# Designing a minibinder for a FeoA family protein

The target is a bacterial FeoA family protein.

Target sequence: MQLETLKIGDSYTISKCLAQEDIRRHLAHLGLKEGQEIRLISKTKTNAIIQIKASRLALDQTVIESLVLEEISDKQGPL

Starting binder sequence: SNYITIRVDYSAKNAKEGLRELIKELDKLIKLEDLDEEDVERLKDKKEFVEIFLKEVKDDEEVAVLFHLEIKSDKGRRDFYFLILVSRKEEELQ

Co-folded model of the target and the binder:
Amino acid sequence: MQLETLKIGDSYTISKCLAQEDIRRHLAHLGLKEGQEIRLISKTKTNAIIQIKASRLALDQTVIESLVLEEISDKQGPL
Amino acid sequence: SNYITIRVDYSAKNAKEGLRELIKELDKLIKLEDLDEEDVERLKDKKEFVEIFLKEVKDDEEVAVLFHLEIKSDKGRRDFYFLILVSRKEEELQ
């Protein structure tokens, strides 16, 4: 998902990680794995800070965009 | 082709000290003479972002930084930089 489309204060679920294996291992160690909920705390054009459980993580655009994210919203659209 | 992956894993005592060490490492990378202007600007962007984060974090806060940078040398080699910084939670320090 593109960093530009992420909204500060919104929460997302990680549905898939497209990063290389060794990067995926580090992401999983930090708790960034399929099914995990994250919250966007702040962002710039190239970087973001997210909240995951009790931790804040600073990620660059390349890492964030390797995550397939699904928005967690009260809105329900028709299929 | 040959490439280099650099990982920096820290077990810093606190978040601020770990982020200061990361800033020092980014400064070393910025000073590499074989980088083109675009790669230098990407590294400076990451350094500036870490400096902002450093101002906001508390010493006992659990934080990490994960950047994935790919840097190409003029000599036909690729250098890959992958930086990790993890600090411990306050509860582990009791």

Every structure and outcome here comes from prediction, and no binding has been measured.

## Round 1: Phe80 to Leu, Phe82 to Leu

Both phenylalanines sit on the binder's third strand, with no lasting target contact. The variant is predicted to bind about as well as the starting design, which remains the parent. Neither leucine engages the target, and binder Arg7 loses its hydrogen bond to target His26. In this pose, the rings appear dispensable.

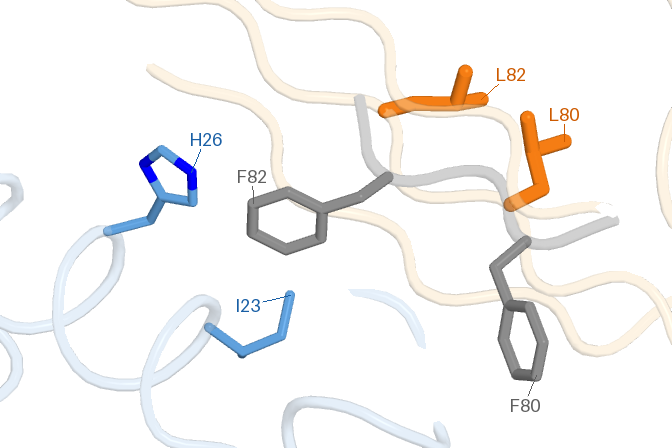
Phe80 to Leu and Phe82 to Leu with target Ile23 and His26, showing old side chains in gray, new ones in orange and target residues in blue. These views use one predicted model apiece and draw its polar contacts as dashes; the description keeps to bonds found in a majority of the models.

## Round 2: Asp9 to Ile, Leu83 to Ala

Neither Asp9, on the binder's first strand, nor Leu83, on its third, touches the target consistently. Together the mutations are predicted to stabilize the complex, and this variant becomes the parent.

The binder shifts its pose. Ile9 and binder Leu66 now rest against target His26, while Ala83 grazes target Leu27, Leu30, Ala58 and Leu59. Binder Arg7 leaves His26, and binder Arg42 gains a salt bridge to target Asp60 and a hydrogen bond to Thr62. Isoleucine may suit the histidine ring and alanine may allow a closer approach, but their contributions cannot be separated.

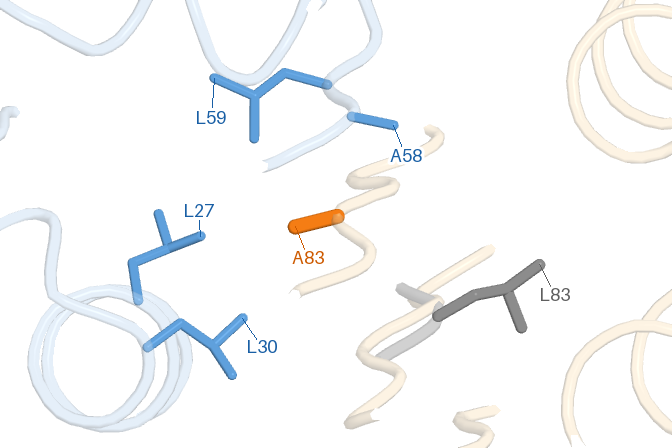
Leu83 to Ala beside target Leu27, Leu30, Ala58 and Leu59, with the old binder overlaid on the new pose.

## Round 3: Arg7 to Met

Arg7, on the binder's first strand, forms a salt bridge with target Asp22. Introducing methionine sharply lowers the predicted affinity, so the parent is kept. Met7 lies against target His26, the pose moves, and binder Arg42 loses both its partners. The charge pair probably anchors the binder in a way that nonpolar contact cannot.

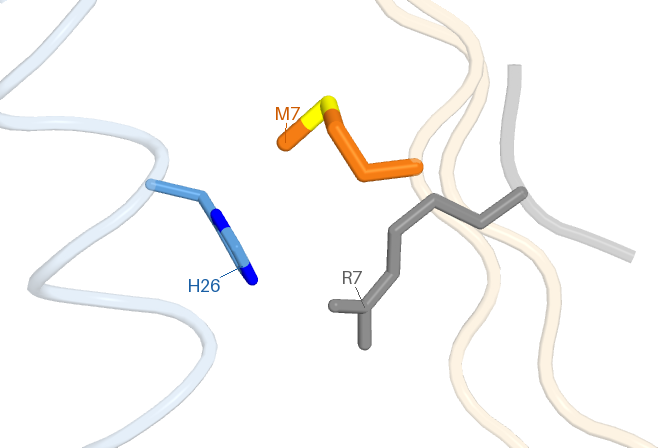
Arg7 to Met beside target His26, with the old binder overlaid on the new pose.

## Round 4: Phe49 to Ser

From the binder's second helix, Phe49 covers target Asn47, Ile49 and Ala58. The serine variant is predicted to be far less able to bind and is dropped. No reliable pose emerges, probably because a small polar side chain cannot cover this largely nonpolar patch of the target's strands.

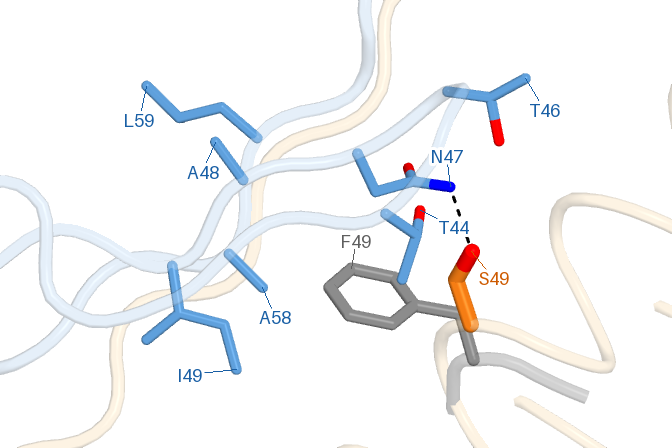
Phe49 to Ser with target residues including Asn47, Ile49 and Ala58.

## Round 5: Arg42 to Thr

Arg42, on the same binder helix, pairs with target Asp60 and hydrogen bonds to Thr62. The mutation strongly destabilizes the modelled complex, and the parent stays. Thr42 holds no target contact, and binder Asp45 loses its bond to target Asn47. Gains at binder positions 80 and 82 do not compensate. Threonine is probably too short to reach arginine's partners.

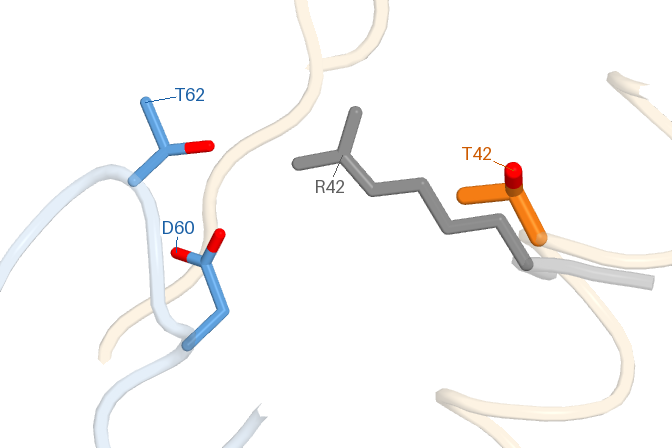
Arg42 to Thr with target Asp60 and Thr62.

## Round 6: Asp45 to Tyr

Asp45, also on the binder's second helix, hydrogen bonds to target Thr46 and Asn47. Introducing tyrosine greatly lowers the predicted affinity, so arginine's neighbor Asp45 is retained. Tyr45 finds no stable partner, binder Lys46 loses target Asn47 and Asp60, and the Arg42 salt bridge breaks. A compact carboxylate seems to fit this polar network where a bulky ring does not.

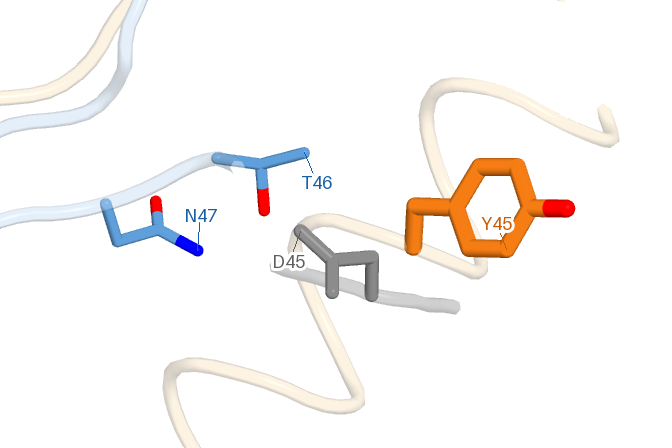
Asp45 to Tyr with target Thr46 and Asn47.

## Round 7: Glu61 to Arg

Glu61, on the binder's second strand, forms a salt bridge with target Arg56. The variant is expected to be much less able to bind and is set aside. Arg61 makes no lasting contact, and binder Arg42 and Asp45 also lose polar bonds. Reversing the charge removes an attraction and may add repulsion from Arg56.

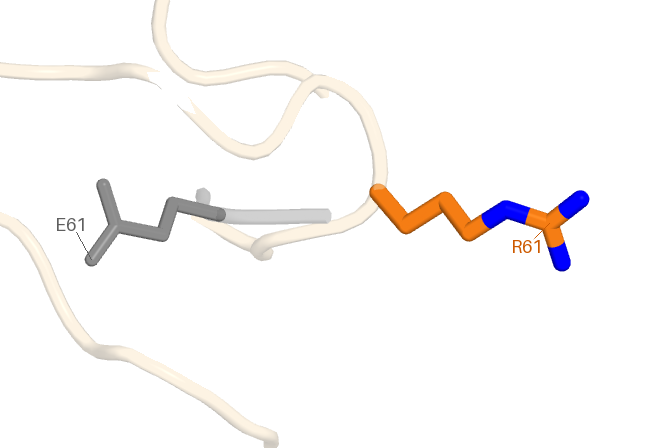
Glu61 to Arg, with the old binder overlaid on the new pose and no target residue near enough to draw.

## Round 8: Ile9 to Ser, Phe53 to Glu

Binder Ile9 rests on target His26, and Phe53, on the second helix, covers target Ile49 and Ala58. The pair is predicted to destabilize the complex severely, and the parent stands. The binder has no dependable pose. Both mutations replace nonpolar packing with polar groups, so either or both could be responsible.

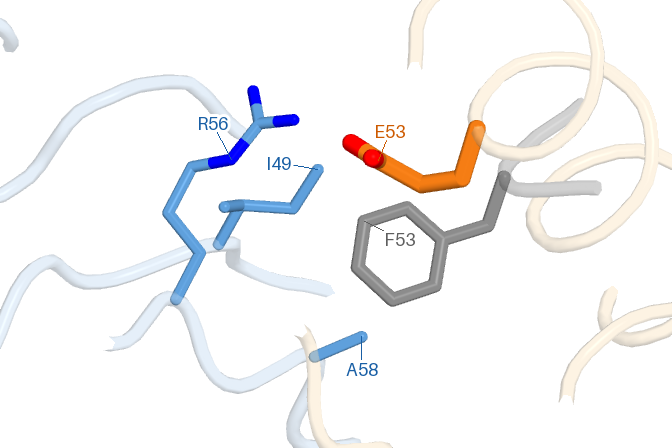
Phe53 to Glu with target Ile49, Arg56 and Ala58.

## Round 9: Leu66 to Lys

Leu66, on the binder's second strand, nestles against His26 and Leu27 of a target helix. Introducing lysine causes a large drop in predicted affinity and is not carried forward. The binder cannot be placed with confidence, probably because burying a charge against this mostly hydrophobic surface is costly.

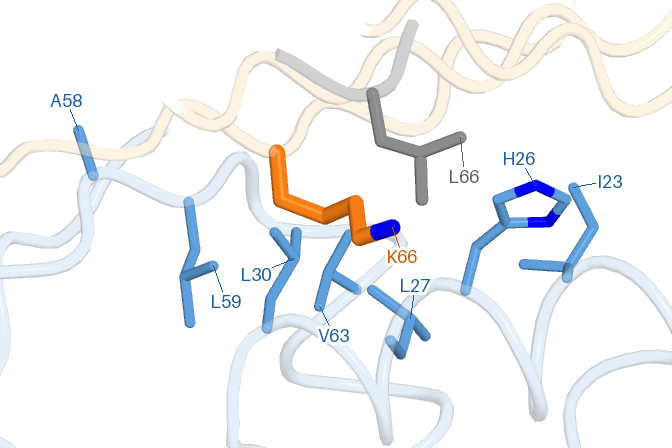
Leu66 to Lys overlaid on the parent's pose, with target residues including His26, Leu27 and Leu30.

## Round 10: Phe82 to Leu

In the current pose, binder Phe82 lies against target Asp60, and their backbones share a hydrogen bond. The leucine variant is predicted to be better able to bind and becomes the parent.

Leu82 keeps both contacts and adds another backbone-mediated hydrogen bond to Asp60. The backbone of binder Phe80 now bonds to target Thr62, while binder Arg42 gives up its salt bridge. The smaller side chain may let the strand settle closer. Round 1 included this mutation without benefit, but it came with a second change, in a pose where position 82 was not engaged.

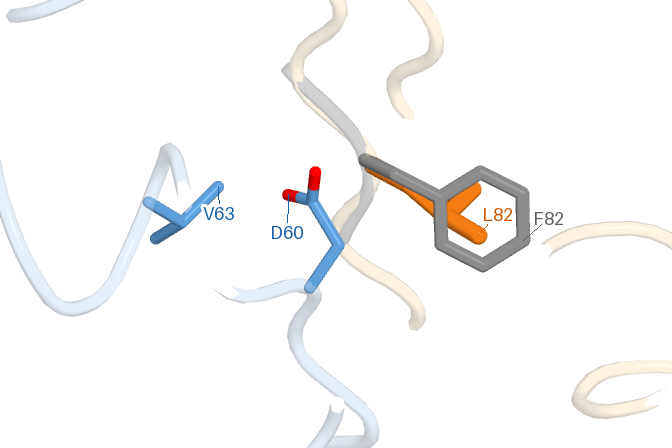
Phe82 to Leu with target Asp60 and Val63.

## Round 11: Phe80 to Trp, Ile84 to Val

These third-strand binder residues bond through their backbones, Phe80 to target Thr62 and Ile84 to Ala58. The mutations strongly destabilize the predicted complex and are discarded. Val84 keeps its bond, but Trp80 only brushes target Asp60 and Thr62. Binder Asp79 loses its bond to Thr62, and binder Val86 stops packing against target Arg56, although the Arg42 salt bridge returns. Tryptophan's bulk may displace the strand, but valine could also contribute.

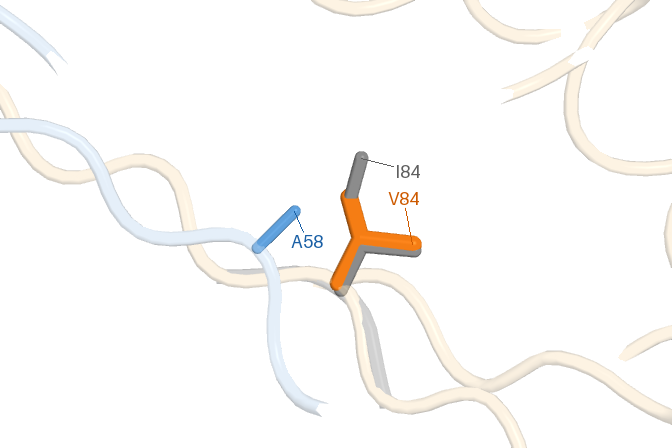
Ile84 to Val with target Ala58.

## Round 12: Ser11 to Lys

Ser11, on the binder's first strand, has no regular target contact. Introducing lysine leaves the predicted affinity about the same, and the parent is kept. Lys11 also stays clear of the target, which likely explains the tolerance. Binder Lys46 loses its bond to the target's Thr46 backbone at no evident cost.

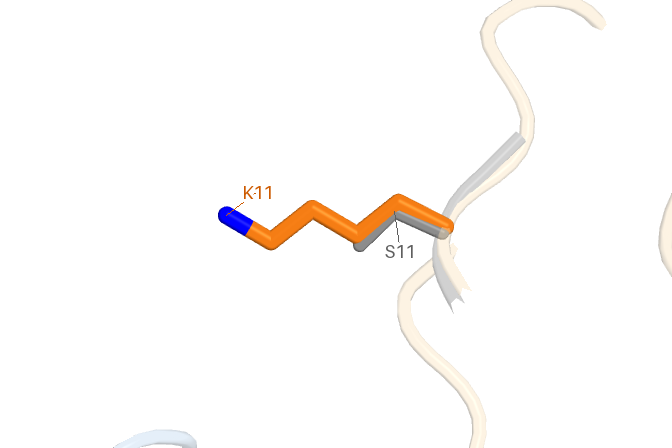
Ser11 to Lys, with no target residue near enough to draw.

## Round 13: Leu29 to Ile, Ala64 to Lys

Leu29, in the binder's first helix, does not engage the target, while second-strand Ala64 skims target Leu30. The variant is predicted to be about equally able to bind, so the parent stays. Ile29 remains out of contact, and Lys64 leans on Leu30. Its hydrocarbon stem may pack there while its charge stays in water.

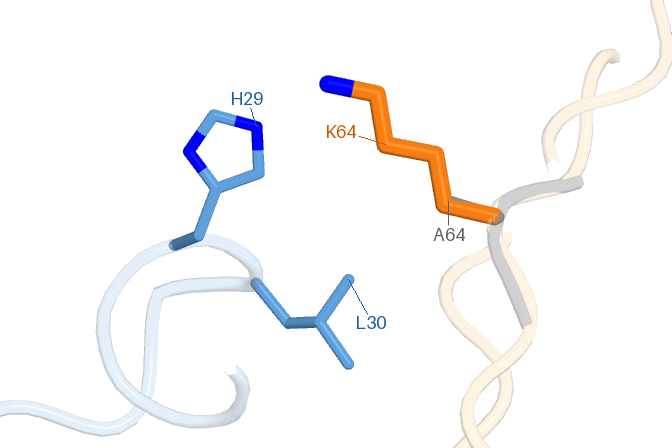
Ala64 to Lys with target His29 and Leu30.

## Round 14: Arg42 to Asn, Ala83 to Leu

Binder Arg42 hydrogen bonds to target Thr62, and Ala83 lightly touches target Leu27, Leu30, Ala58, Leu59 and Val63. The pair greatly destabilizes the computed complex and is not adopted.

Asn42 loses its hold, while Leu83 packs more fully into the hydrophobic patch. Binder Leu66 leaves target Leu27, and binder Lys46 trades its bonds to target Thr46 and Asn47 for a salt bridge with Asp60. Leucine may crowd the interface, but round 5 suggests that losing arginine could be enough.

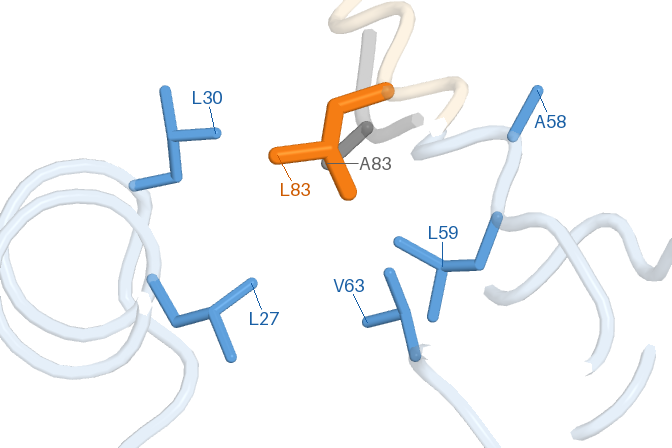
Ala83 to Leu with target Leu27, Leu30, Ala58, Leu59 and Val63.

## Round 15: Asp79 to Arg

Asp79, in a binder loop, bonds to target Thr62 through its backbone. Introducing arginine roughly preserves the predicted affinity, and the parent is unchanged. Arg79 keeps that bond, which probably explains why reversing the charge matters little. Binder Arg42 regains target Asp60, while binder Lys46 loses target Thr46.

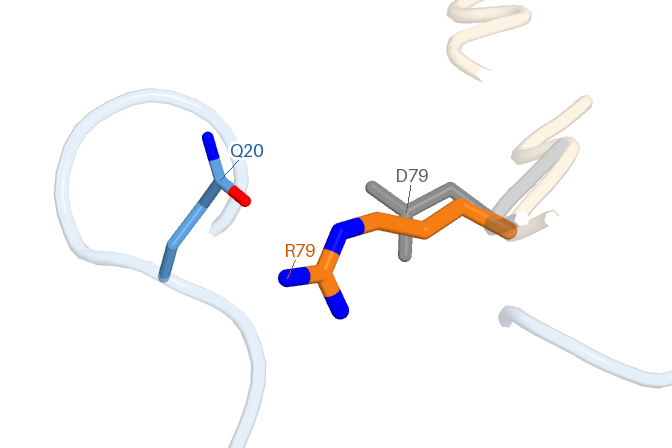
Asp79 to Arg with target Gln20.

## Round 16: Ile9 to Gln, Val86 to Trp

Binder Ile9 contacts target His26, while third-strand Val86 lies against target Arg56 and pairs with its backbone. The variant is expected to be far less able to bind and is dropped. No trustworthy pose is found. Glutamine may pack poorly on His26, or tryptophan may obstruct strand pairing, and the result cannot distinguish the two.

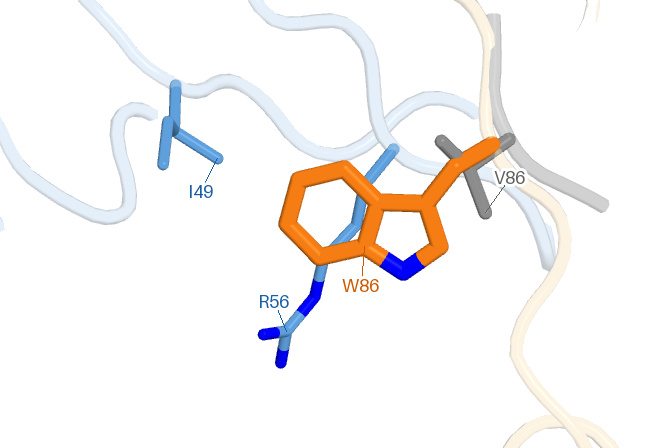
Val86 to Trp with target Ile49 and Arg56.

## Round 17: Ile9 to Asp, Phe80 to Leu

In the parent, Ile9 meets target His26 and the Phe80 backbone bonds to target Thr62. The mutations are predicted to destabilize the complex greatly, so the parent is retained. The pose shifts and neither new residue holds a contact. Binder Arg42 and Asp79 lose Thr62, and binder Tyr81 leaves target Ala19. The result fits a preference for a nonpolar residue at position 9, although that position is never changed alone.

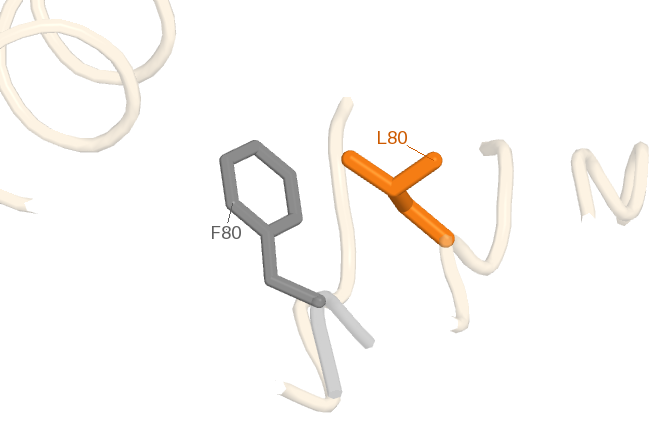
Phe80 to Leu, with the old binder overlaid on the new pose and no target residue near enough to draw.

## The best design

The round 10 design is the best overall, carrying Asp9 to Ile, Leu83 to Ala and Phe82 to Leu. It has a confidently modelled interface and is predicted to bind far better than the starting design.

Its sequence: SNYITIRVIYSAKNAKEGLRELIKELDKLIKLEDLDEEDVERLKDKKEFVEIFLKEVKDDEEVAVLFHLEIKSDKGRRDFYLAILVSRKEEELQ

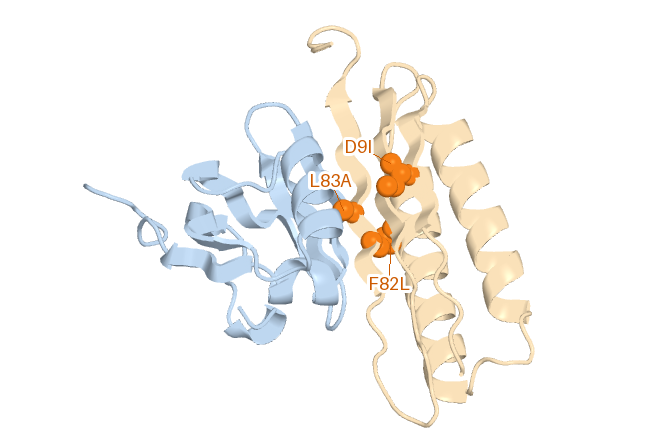
The whole complex, with the target in pale blue, the binder in pale orange and side chains that differ from the start as orange spheres.

## What this target wants

The predictions favor a binder strand paired with the target's strand. Binder Leu82, Ile84 and Val86 bond to the backbones of target Asp60, Ala58 and Arg56, taking over a role that the second strand plays in the starting design. Leucine is preferred to phenylalanine at position 82.

They also favor hydrophobic cover on either side. Binder Phe49 and Phe53 cover target Ile49 and Ala58, while binder Ile9, Leu66, Tyr81 and Leu85 meet the helix bearing target Ile23, His26, Leu27 and Leu30. The evidence is firmest for a large nonpolar residue at 49 and a nonpolar one at 66. Support for Ile9, Phe53 and a small residue at 83 comes only from paired mutations.

The favored polar anchors are binder Arg7 to target Asp22, binder Glu61 to target Arg56, binder Asp45 to target Thr46 and Asn47, and binder Arg42 to target Thr62. Binder positions 11, 29, 64 and 79 tolerate the changes tried. The predictions argue against removing these anchors, putting polar or charged groups into the hydrophobic contacts and, more tentatively, adding bulk along the paired strand.